The target was a TetR family transcriptional regulator C-terminal domain-containing protein.

Target sequence: MEFGVFRTDLHAALLHLEQQSHERWAARLDGLNDPESARACLEAFVAEALPTDEASHTFRLVWTSYAVLAMTDPELAEQPFIEGPNRLERRLTDLLARAQASGESAAYLDVSVEAARLLSLSHGLGTSVLVGQRSAARALAVMRYHLTRLFNDPATAPHDGREKLSDHQRTAGA

Starting minibinder sequence: SDAEIEALEIALKALKLKLRRVRRKIKESGGSGDSDEDKFQIEEIEFLIKAIKRRLRKLRAKQS

A model of the two together, with the target as the first chain:
Amino acid sequence: MEFGVFRTDLHAALLHLEQQSHERWAARLDGLNDPESARACLEAFVAEALPTDEASHTFRLVWTSYAVLAMTDPELAEQPFIEGPNRLERRLTDLLARAQASGESAAYLDVSVEAARLLSLSHGLGTSVLVGQRSAARALAVMRYHLTRLFNDPATAPHDGREKLSDHQRTAGA
Amino acid sequence: SDAEIEALEIALKALKLKLRRVRRKIKESGGSGDSDEDKFQIEEIEFLIKAIKRRLRKLRAKQS
Repeated sequence: MEFGVFRTDLHAALLHLEQQSHERWAARLDGLNDPESARACLEAFVAEALPTDEASHTFRLVWTSYAVLAMTDPELAEQPFIEGPNRLERRLTDLLARAQASGESAAYLDVSVEAARLLSLSHGLGTSVLVGQRSAARALAVMRYHLTRLFNDPATAPHDGREKLSDHQRTAGA
Repeated sequence: SDAEIEALEIALKALKLKLRRVRRKIKESGGSGDSDEDKFQIEEIEFLIKAIKRRLRKLRAKQS
């Protein structure tokens, strides 16, 4: 039995599905009414990242299978299977940085940390759907709850406990 | 799609091979090697195998 052939085939199959997932996200972005909205771009990401349809479910299942095998197979672990997630995290960081620069999201956010958090949540929620802990619809709702907090944050500001003026009238809440 | 079916088939083969190896390790050790870690690993692999088989059935039914 030739493990080297299976490892190469499995990694290539994972990369192919990853490229298809990337193309689906790009197609969702091409269909946006407001392609400059970072919020809309991140909503498209959430719809693609969670196992909400046949293709995204398959991609998540194959990725999870690879990761599980790589935990006890050093040659699979040495394949650069995390390069895709790392590129995605950098892209999410750039989207969030654009949202900050345009005023769509709060200036106090650490965009690199929030991008890592968003990607990590998508992986954990995706796994919860795969194992049957929750539906894809519930996983999407959880993701949207967190996404909303990145963009519509006056109710969750740490120092919003007393109000003399509305937050819209000043930037003191920052 | 044919790419999705192929990827799932490759993953299934890899998982089945790993499962045989872990089971053989346990059988050759009389069932008491690193049994808690091995049992957890078996359960995880078996779950993934079942999930992949279910996914394959759905994809193949849509293409037939």

All structures and effects on binding described here were computed, and none was tested in an experiment.

## Variant 1: Phe47Thr and Leu48Ile

In the binder's second helix, Phe47 rested against target Leu130 and Val131, and Leu48 against target Val68. Changing them to threonine and isoleucine ranked far worse, so the starting sequence remained the working design. No reliable bound arrangement emerged. Lost hydrophobic surface or two β-branched residues in a helix could have been responsible.

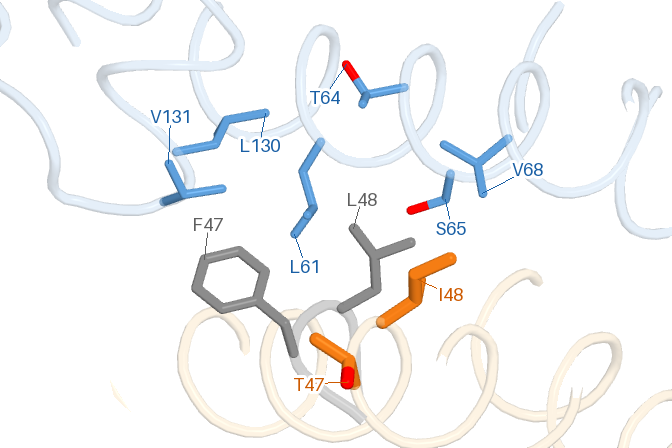
Phe47Thr and Leu48Ile, with old side chains in gray, new ones in orange, and target residues including Val68, Leu130 and Val131 in blue. Here and below, any dashes link polar atoms that lie close in one sampled model; the discussion ignores those that don't recur across predictions.

## Variant 2: Glu4Gln

Over in the first helix, Glu4Gln removed the charge from a side chain lying against target Ala55 and Thr58. This was predicted to stabilize the complex, and it entered the working design. Glutamine kept both contacts and added a hydrogen bond to Thr58, probably helped by an amide that can donate as well as accept. The gain came even though binder Arg55 lost its salt bridge to target Glu54.

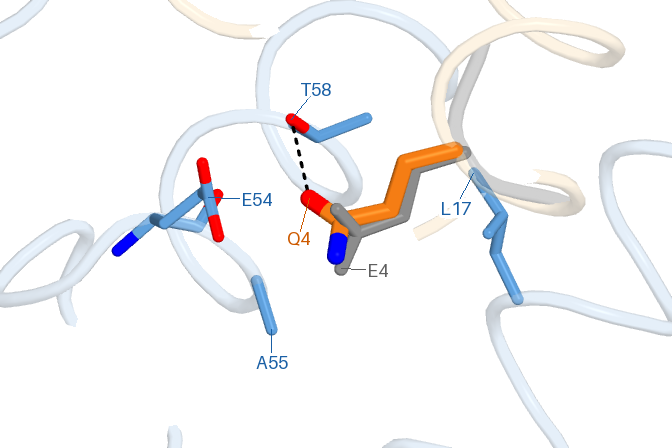
Glu4Gln beside target Glu54, Ala55 and Thr58.

## Variant 3: Lys18Gln

Binder Lys18, further along that helix, touched target Leu69 and hydrogen-bonded to Thr72. With glutamine there, the ranking hardly moved, and lysine was kept. Gln18 held on to Leu69 without the hydrogen bond, while binder Gln41 settled against Thr72. Either that bond mattered little or the new contact made up for it.

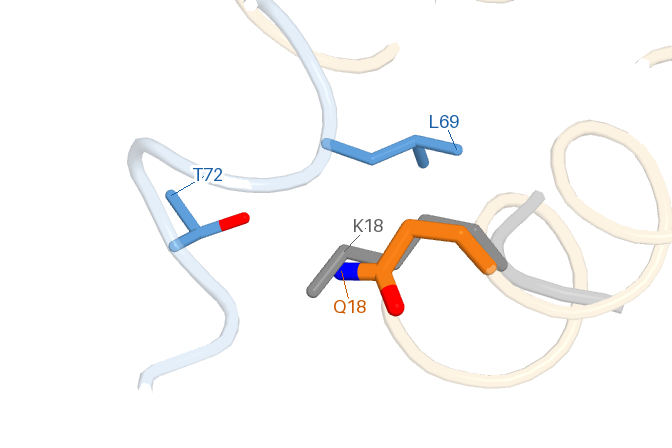
Lys18Gln with target Leu69 and Thr72.

## Variant 4: Gln4Phe and Arg21Lys

Gln4Phe replaced the amide bonded to target Thr58, and Arg21Lys changed a positive residue sitting near target Arg7. Together they were predicted to destabilize the complex greatly. Phe4 reached target Leu17 as well as Ala55 and Thr58, but its ring could not supply the hydrogen bond, and Lys21 still faced a like charge. Trading a polar contact for bulk may have hurt, although neither edit was tested alone.

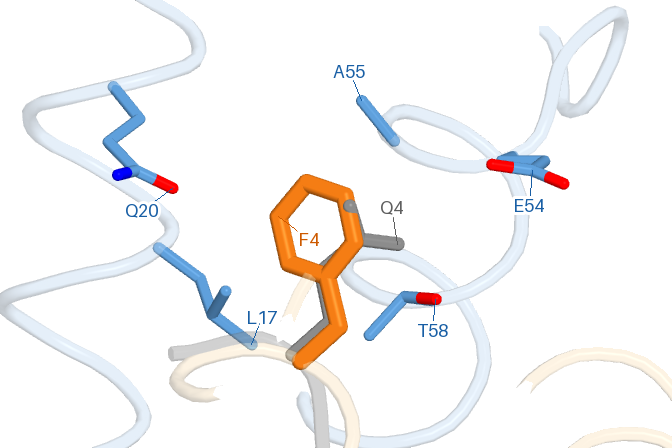
Gln4Phe among target Leu17, Ala55 and Thr58.

## Variant 5: Ala3Leu and Leu17Phe

Binder Ala3 only grazed target His16, Leu17 and Gln20, while the binder's own Leu17 lay against target Phe3 and Phe6. Enlarging them to leucine and phenylalanine ranked about the same, and the pair was not adopted. Leu3 now packed against all three neighbors, and Phe17 added target Glu2. Evidently, extra contact did not guarantee an advantage.

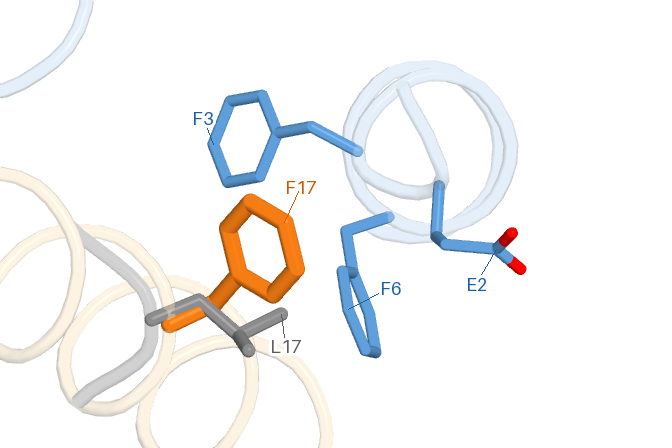
Leu17Phe with target Glu2, Phe3 and Phe6.

## Variant 6: Leu8Tyr and Ala11Arg

Leu8Tyr altered a first-helix contact with target Thr58 and Val62. One turn away, Ala11Arg replaced a methyl group that just brushed target Leu10 and Ser65. The variant ranked far worse and could not be placed on the target with confidence. Two larger, more polar side chains may have crowded this face of the helix.

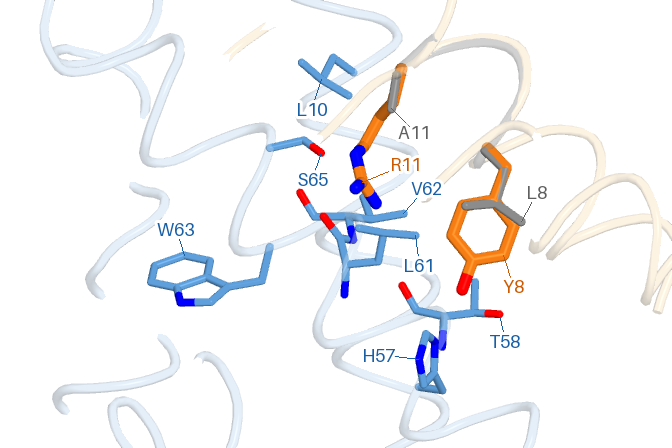
Leu8Tyr and Ala11Arg, overlaid on the earlier design's pose, near target Leu10, Thr58, Val62 and Ser65.

## Variant 7: Leu15Phe

Midway along the first helix, binder Leu15 met target Leu69. Phenylalanine in its place was predicted to destabilize the complex severely. The ring touched target Ser65 and Val68 in addition to Leu69, but binder Gln41 lost its hydrogen bond to Thr72. A plausible reading is that the ring could be accommodated only by disturbing the surrounding fit.

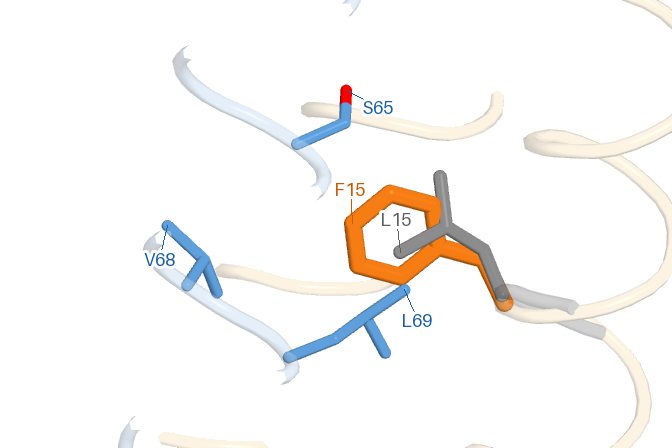
Leu15Phe against target Ser65, Val68 and Leu69.

## Variant 8: Lys18Leu and Gln41Leu

Binder Lys18 and Gln41, one on each helix, both hydrogen-bonded to target Thr72. Turning both into leucine ranked worse. Leu18 stayed against target Leu69, Leu41 scarcely reached Val68, and neither side chain could bond to the threonine hydroxyl. Since variant 3 had tolerated losing one of these bonds, losing both may have been the problem.

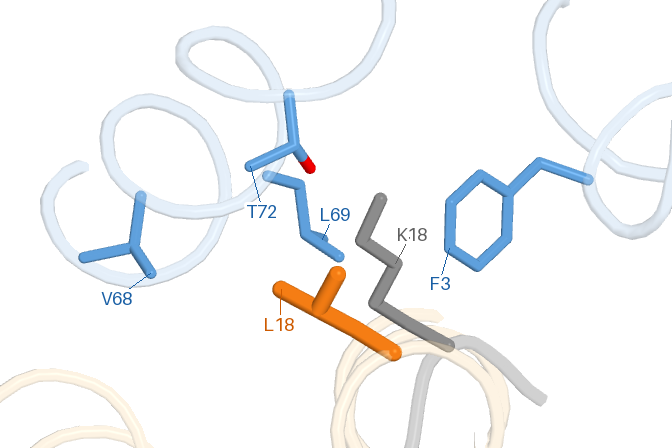
Lys18Leu near target Val68, Leu69 and Thr72.

## Variant 9: Ile10Val and Leu48Ala

Here each helix had a side chain shortened: Ile10Val at the contact with target Asp9 and Leu10, and Leu48Ala at the contact with target Val68. The result ranked far worse. With no dependable model of the complex, the loss of hydrophobic packing was only a likely explanation, and it could not be assigned to either position.

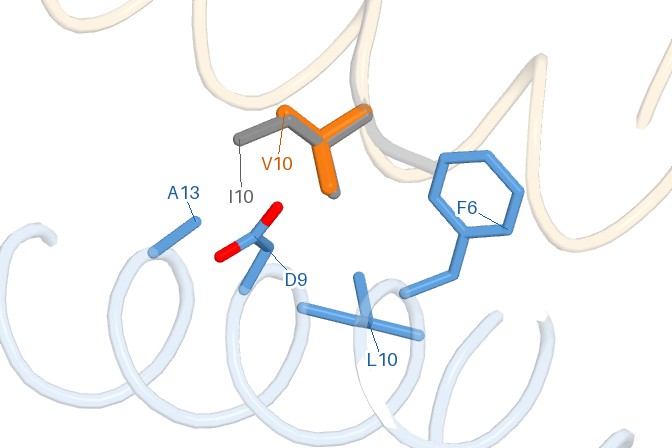
Ile10Val with target Phe6, Asp9, Leu10 and Ala13.

## Variant 10: Leu59Lys

Near the end of the second helix, Leu59Lys put a positive charge where leucine had leaned on target Glu54. Predicted stability was essentially unchanged, so leucine stayed. Lys59 formed a salt bridge with Glu54 and a hydrogen bond to target Thr58, while binder Gln4 lost its own bond to that threonine. The gains and the loss may have canceled.

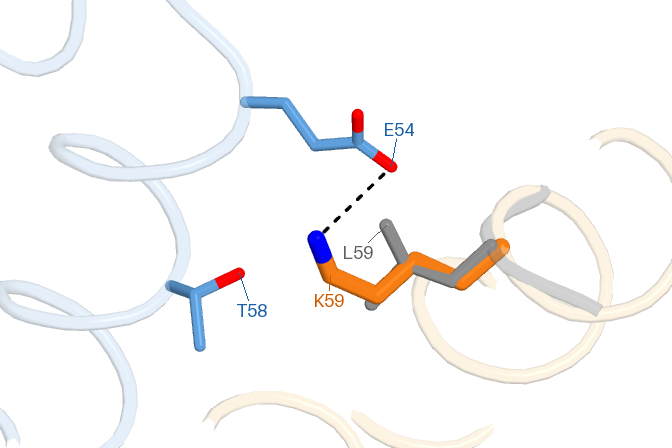
Leu59Lys beside target Glu54 and Thr58.

## Variant 11: Ala3Arg

Binder Ala3, in only faint contact with target His16, Leu17 and Gln20, became arginine. That edit was predicted to destabilize the complex. Arg3 both packed against His16 and hydrogen-bonded to it, so the contacts did not explain the decline. Leucine had been tolerated here in variant 5, and perhaps a long, charged side chain cost more to immobilize and strip of water.

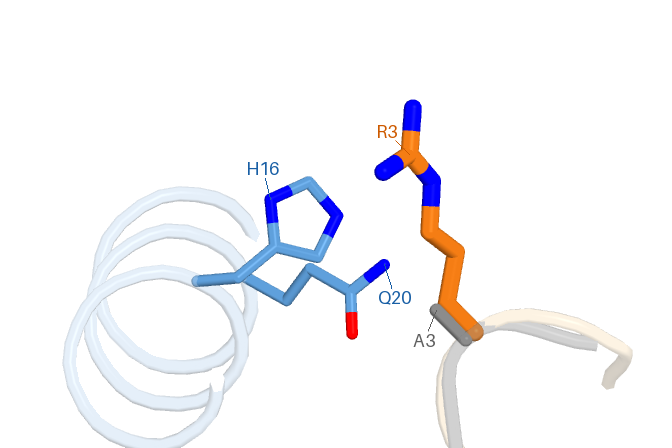
Ala3Arg with target His16 and Gln20.

## Variant 12: Leu15Thr

Leu15Thr placed a smaller, polar residue at the binder's contact with target Leu69. It ranked far worse. Threonine hardly reached Leu69, which suggested that useful hydrophobic packing had gone. Taken with the phenylalanine result, this pointed to a site suited to leucine's particular size and shape.

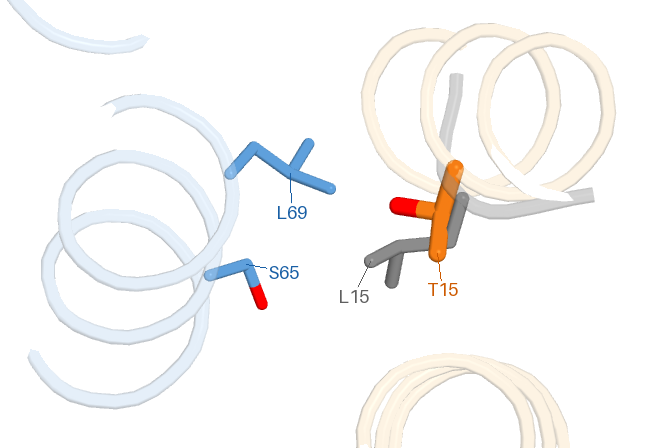
Leu15Thr near target Ser65 and Leu69.

## Variant 13: Ala14Lys

Next door, binder Ala14 lightly touched target Leu10 and Leu69. Lysine there left the ranking about level and was not carried forward. Lys14 lay against target Thr8 and Leu10, but binder Lys13 and Leu17 lost their contacts with the target's Phe3 and Phe6 patch. One set of contacts seemed to have been exchanged for another.

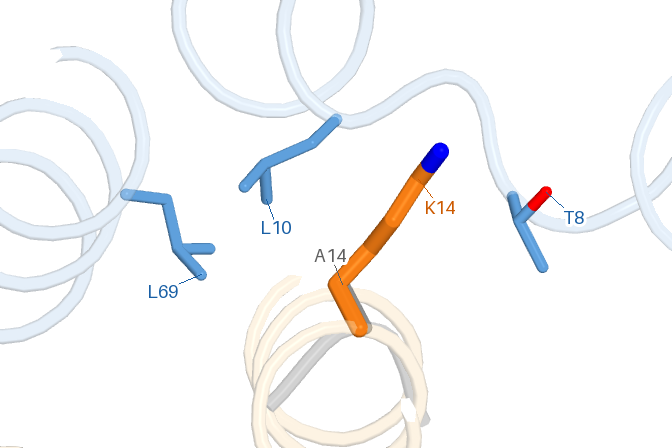
Ala14Lys among target Thr8, Leu10 and Leu69.

## Variant 14: Ala7Leu

Ala7Leu enlarged a small first-helix residue tucked against target Leu17. The prediction was that this would destabilize the complex. Leu7 added target Ala13 and His16, yet binder Leu8 shifted from target Val62 to Leu61, and binder Ala51 lost contact with Leu61. The extra bulk probably changed how both helices were seated.

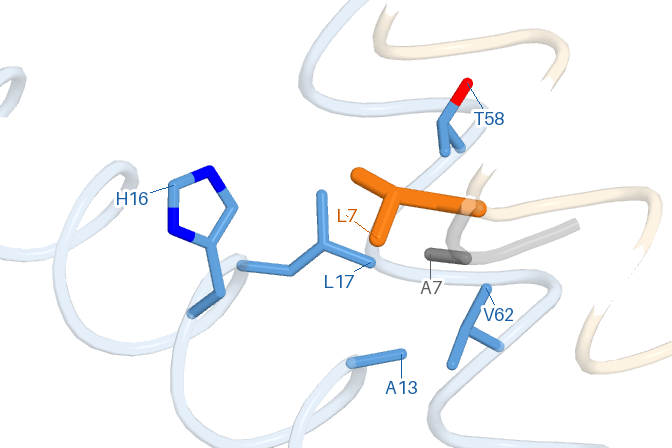
Ala7Leu with target Ala13, His16, Leu17 and Val62.

## Variant 15: Arg21Phe and Ile52Gln

Arg21Phe removed the positive charge near target Arg7, while Ile52Gln made a second-helix contact with target Leu61 polar. This combination ranked worse. Phe21 found no consistent partner, and Gln52 kept Leu61 while hydrogen-bonding to target Ser65. Burying an amide beside leucine may have cost more than the bond returned, but the two effects were not separated.

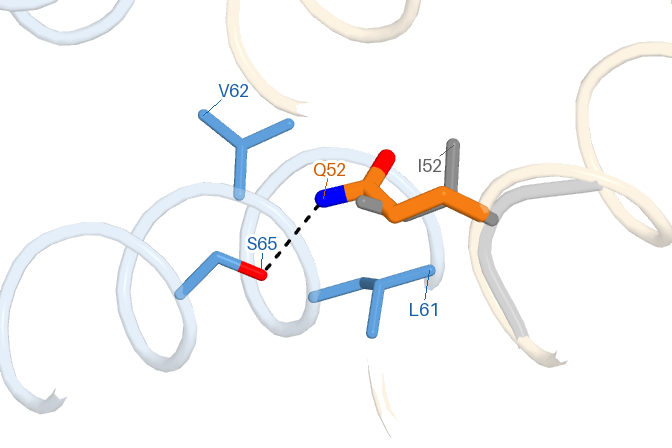
Ile52Gln beside target Leu61, Val62 and Ser65.

## Variant 16: Gln4Glu and Arg21Lys

Binder Gln4, hydrogen-bonded to target Thr58, went back to glutamate, and Arg21, near target Arg7, became lysine. These edits were predicted to destabilize the complex. The Thr58 bond disappeared, the like charges remained close, and binder Arg55 regained its salt bridge to target Glu54. This mirrored variant 2 and fitted a preference for glutamine, though lysine might also have contributed.

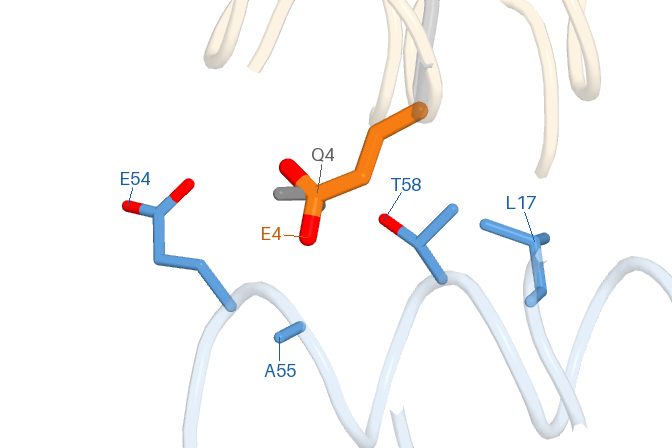
Gln4Glu near target Glu54, Ala55 and Thr58.

## Variant 17: Gln4Ile

The same binder glutamine, lying against target Ala55 and Thr58, was now changed on its own to isoleucine. The variant ranked far worse. Ile4 kept both neighbors but lacked the hydrogen bond, and binder Arg55 also lost its bond to target His57. Hydrophobic contact alone appeared to be a poor substitute for the amide.

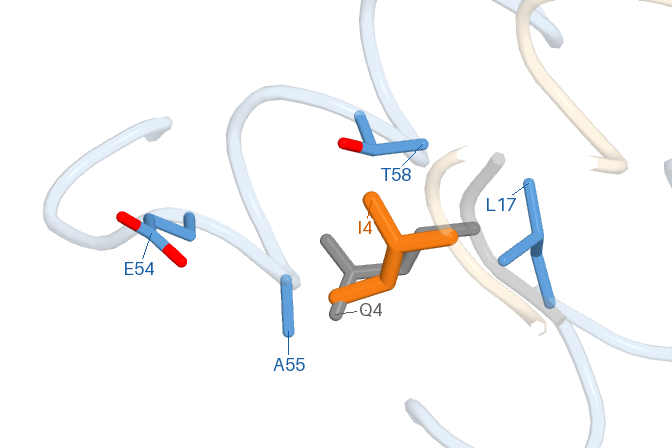
Gln4Ile with target Leu17, Ala55 and Thr58.

## Variant 18: Leu17Phe and Arg55Gln

Leu17Phe changed the binder's contact with target Phe3 and Phe6, and Arg55Gln shortened a second-helix residue that touched and hydrogen-bonded to target His57. The pair was predicted to stabilize the complex, and both edits joined the working design.

Phe17 kept its aromatic partners and added target Met1. Gln55 retained His57, gained hydrogen bonds to target Thr58 and the Glu54 backbone, and packed against Leu61. A compact amide plausibly suited that cluster of polar groups. Phe17 had brought no net gain alongside Ala3Leu, but neither of the present edits was tested alone, so the credit belonged to the pair.

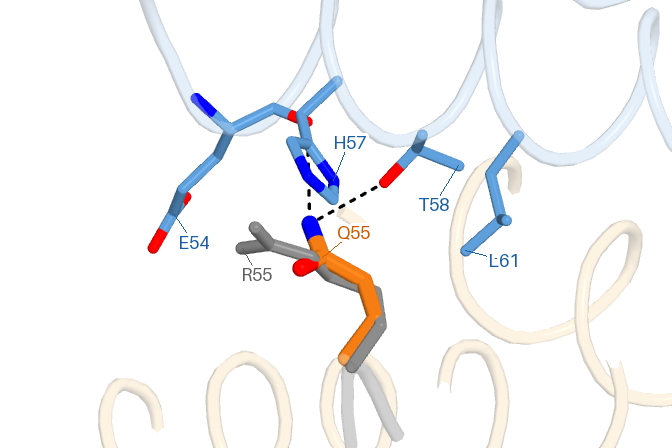
Arg55Gln among target Glu54, His57, Thr58 and Leu61.

## Variant 19: Ala7Tyr and Leu48His

Binder Ala7, against target Leu17, became tyrosine, while Leu48, against target Ser65 and Val68, became histidine. This was predicted to destabilize the complex greatly, and the working design stood. Tyr7 spread across target Ala13, His16 and Leu17, and His48 touched Thr64 and Val68. Crowding at position 7, as suspected with leucine, or a polar ring at position 48 could have accounted for the drop.

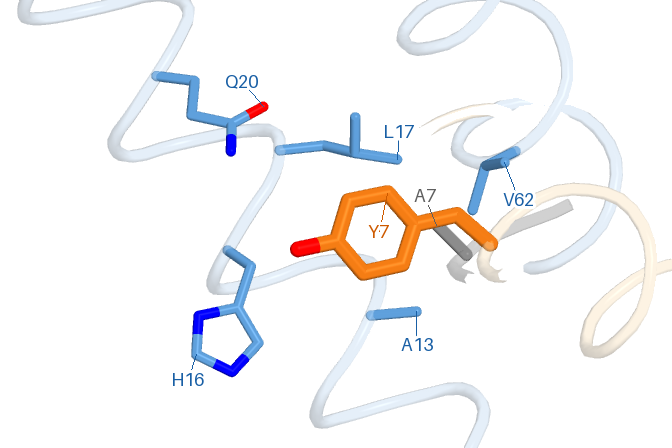
Ala7Tyr near target Ala13, His16 and Leu17.

## What the predictions favored

The best design carried Glu4Gln, Leu17Phe and Arg55Gln, and it ranked far better than the start, with a confidently predicted interface.

Final sequence: SDAQIEALEIALKALKFKLRRVRRKIKESGGSGDSDEDKFQIEEIEFLIKAIKRQLRKLRAKQS

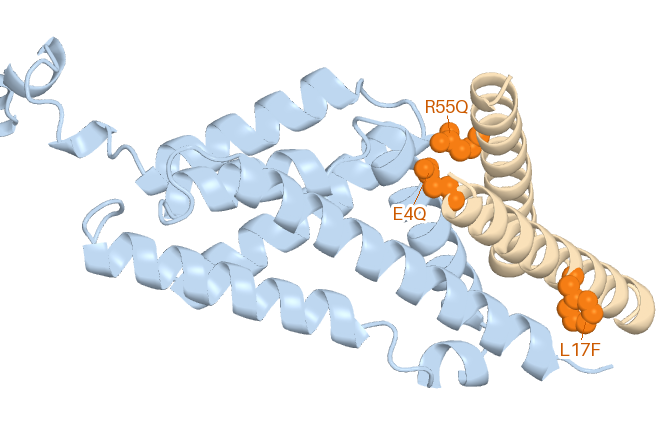
The whole final complex, with the target in pale blue, the binder in pale orange, and side chains that differ from the start as orange spheres.

The predictions favored a hydrophobic face of moderately sized side chains: binder Leu8 against target Thr58 and Leu61, Ile10 against Asp9 and Leu10, Leu15 against Leu69, and Leu48 against Val68. Binder Phe17 met the target's Phe3 and Phe6, and binder Phe47 met Val131. The evidence was clearest for Leu15, since the others were edited only in pairs.

Around that face, the models favored well-placed hydrogen bonds. Neutral glutamines at binder positions 4 and 55 shared target Thr58, while binder Lys18 and Gln41 shared Thr72. Binder Lys62 supplied a salt bridge to target Glu54, though its value was never probed.

The predictions argued against enlarging binder Ala7, replacing Leu15 with a ring or a small polar residue, making position 4 hydrophobic, putting arginine at position 3, or giving up both bonds to target Thr72. Every pair that replaced binder Leu8 or Leu48 also ranked far worse. Overall, they favored keeping position 7 small, preserving the central leucines, and offering amides to the target's polar patch around Thr58.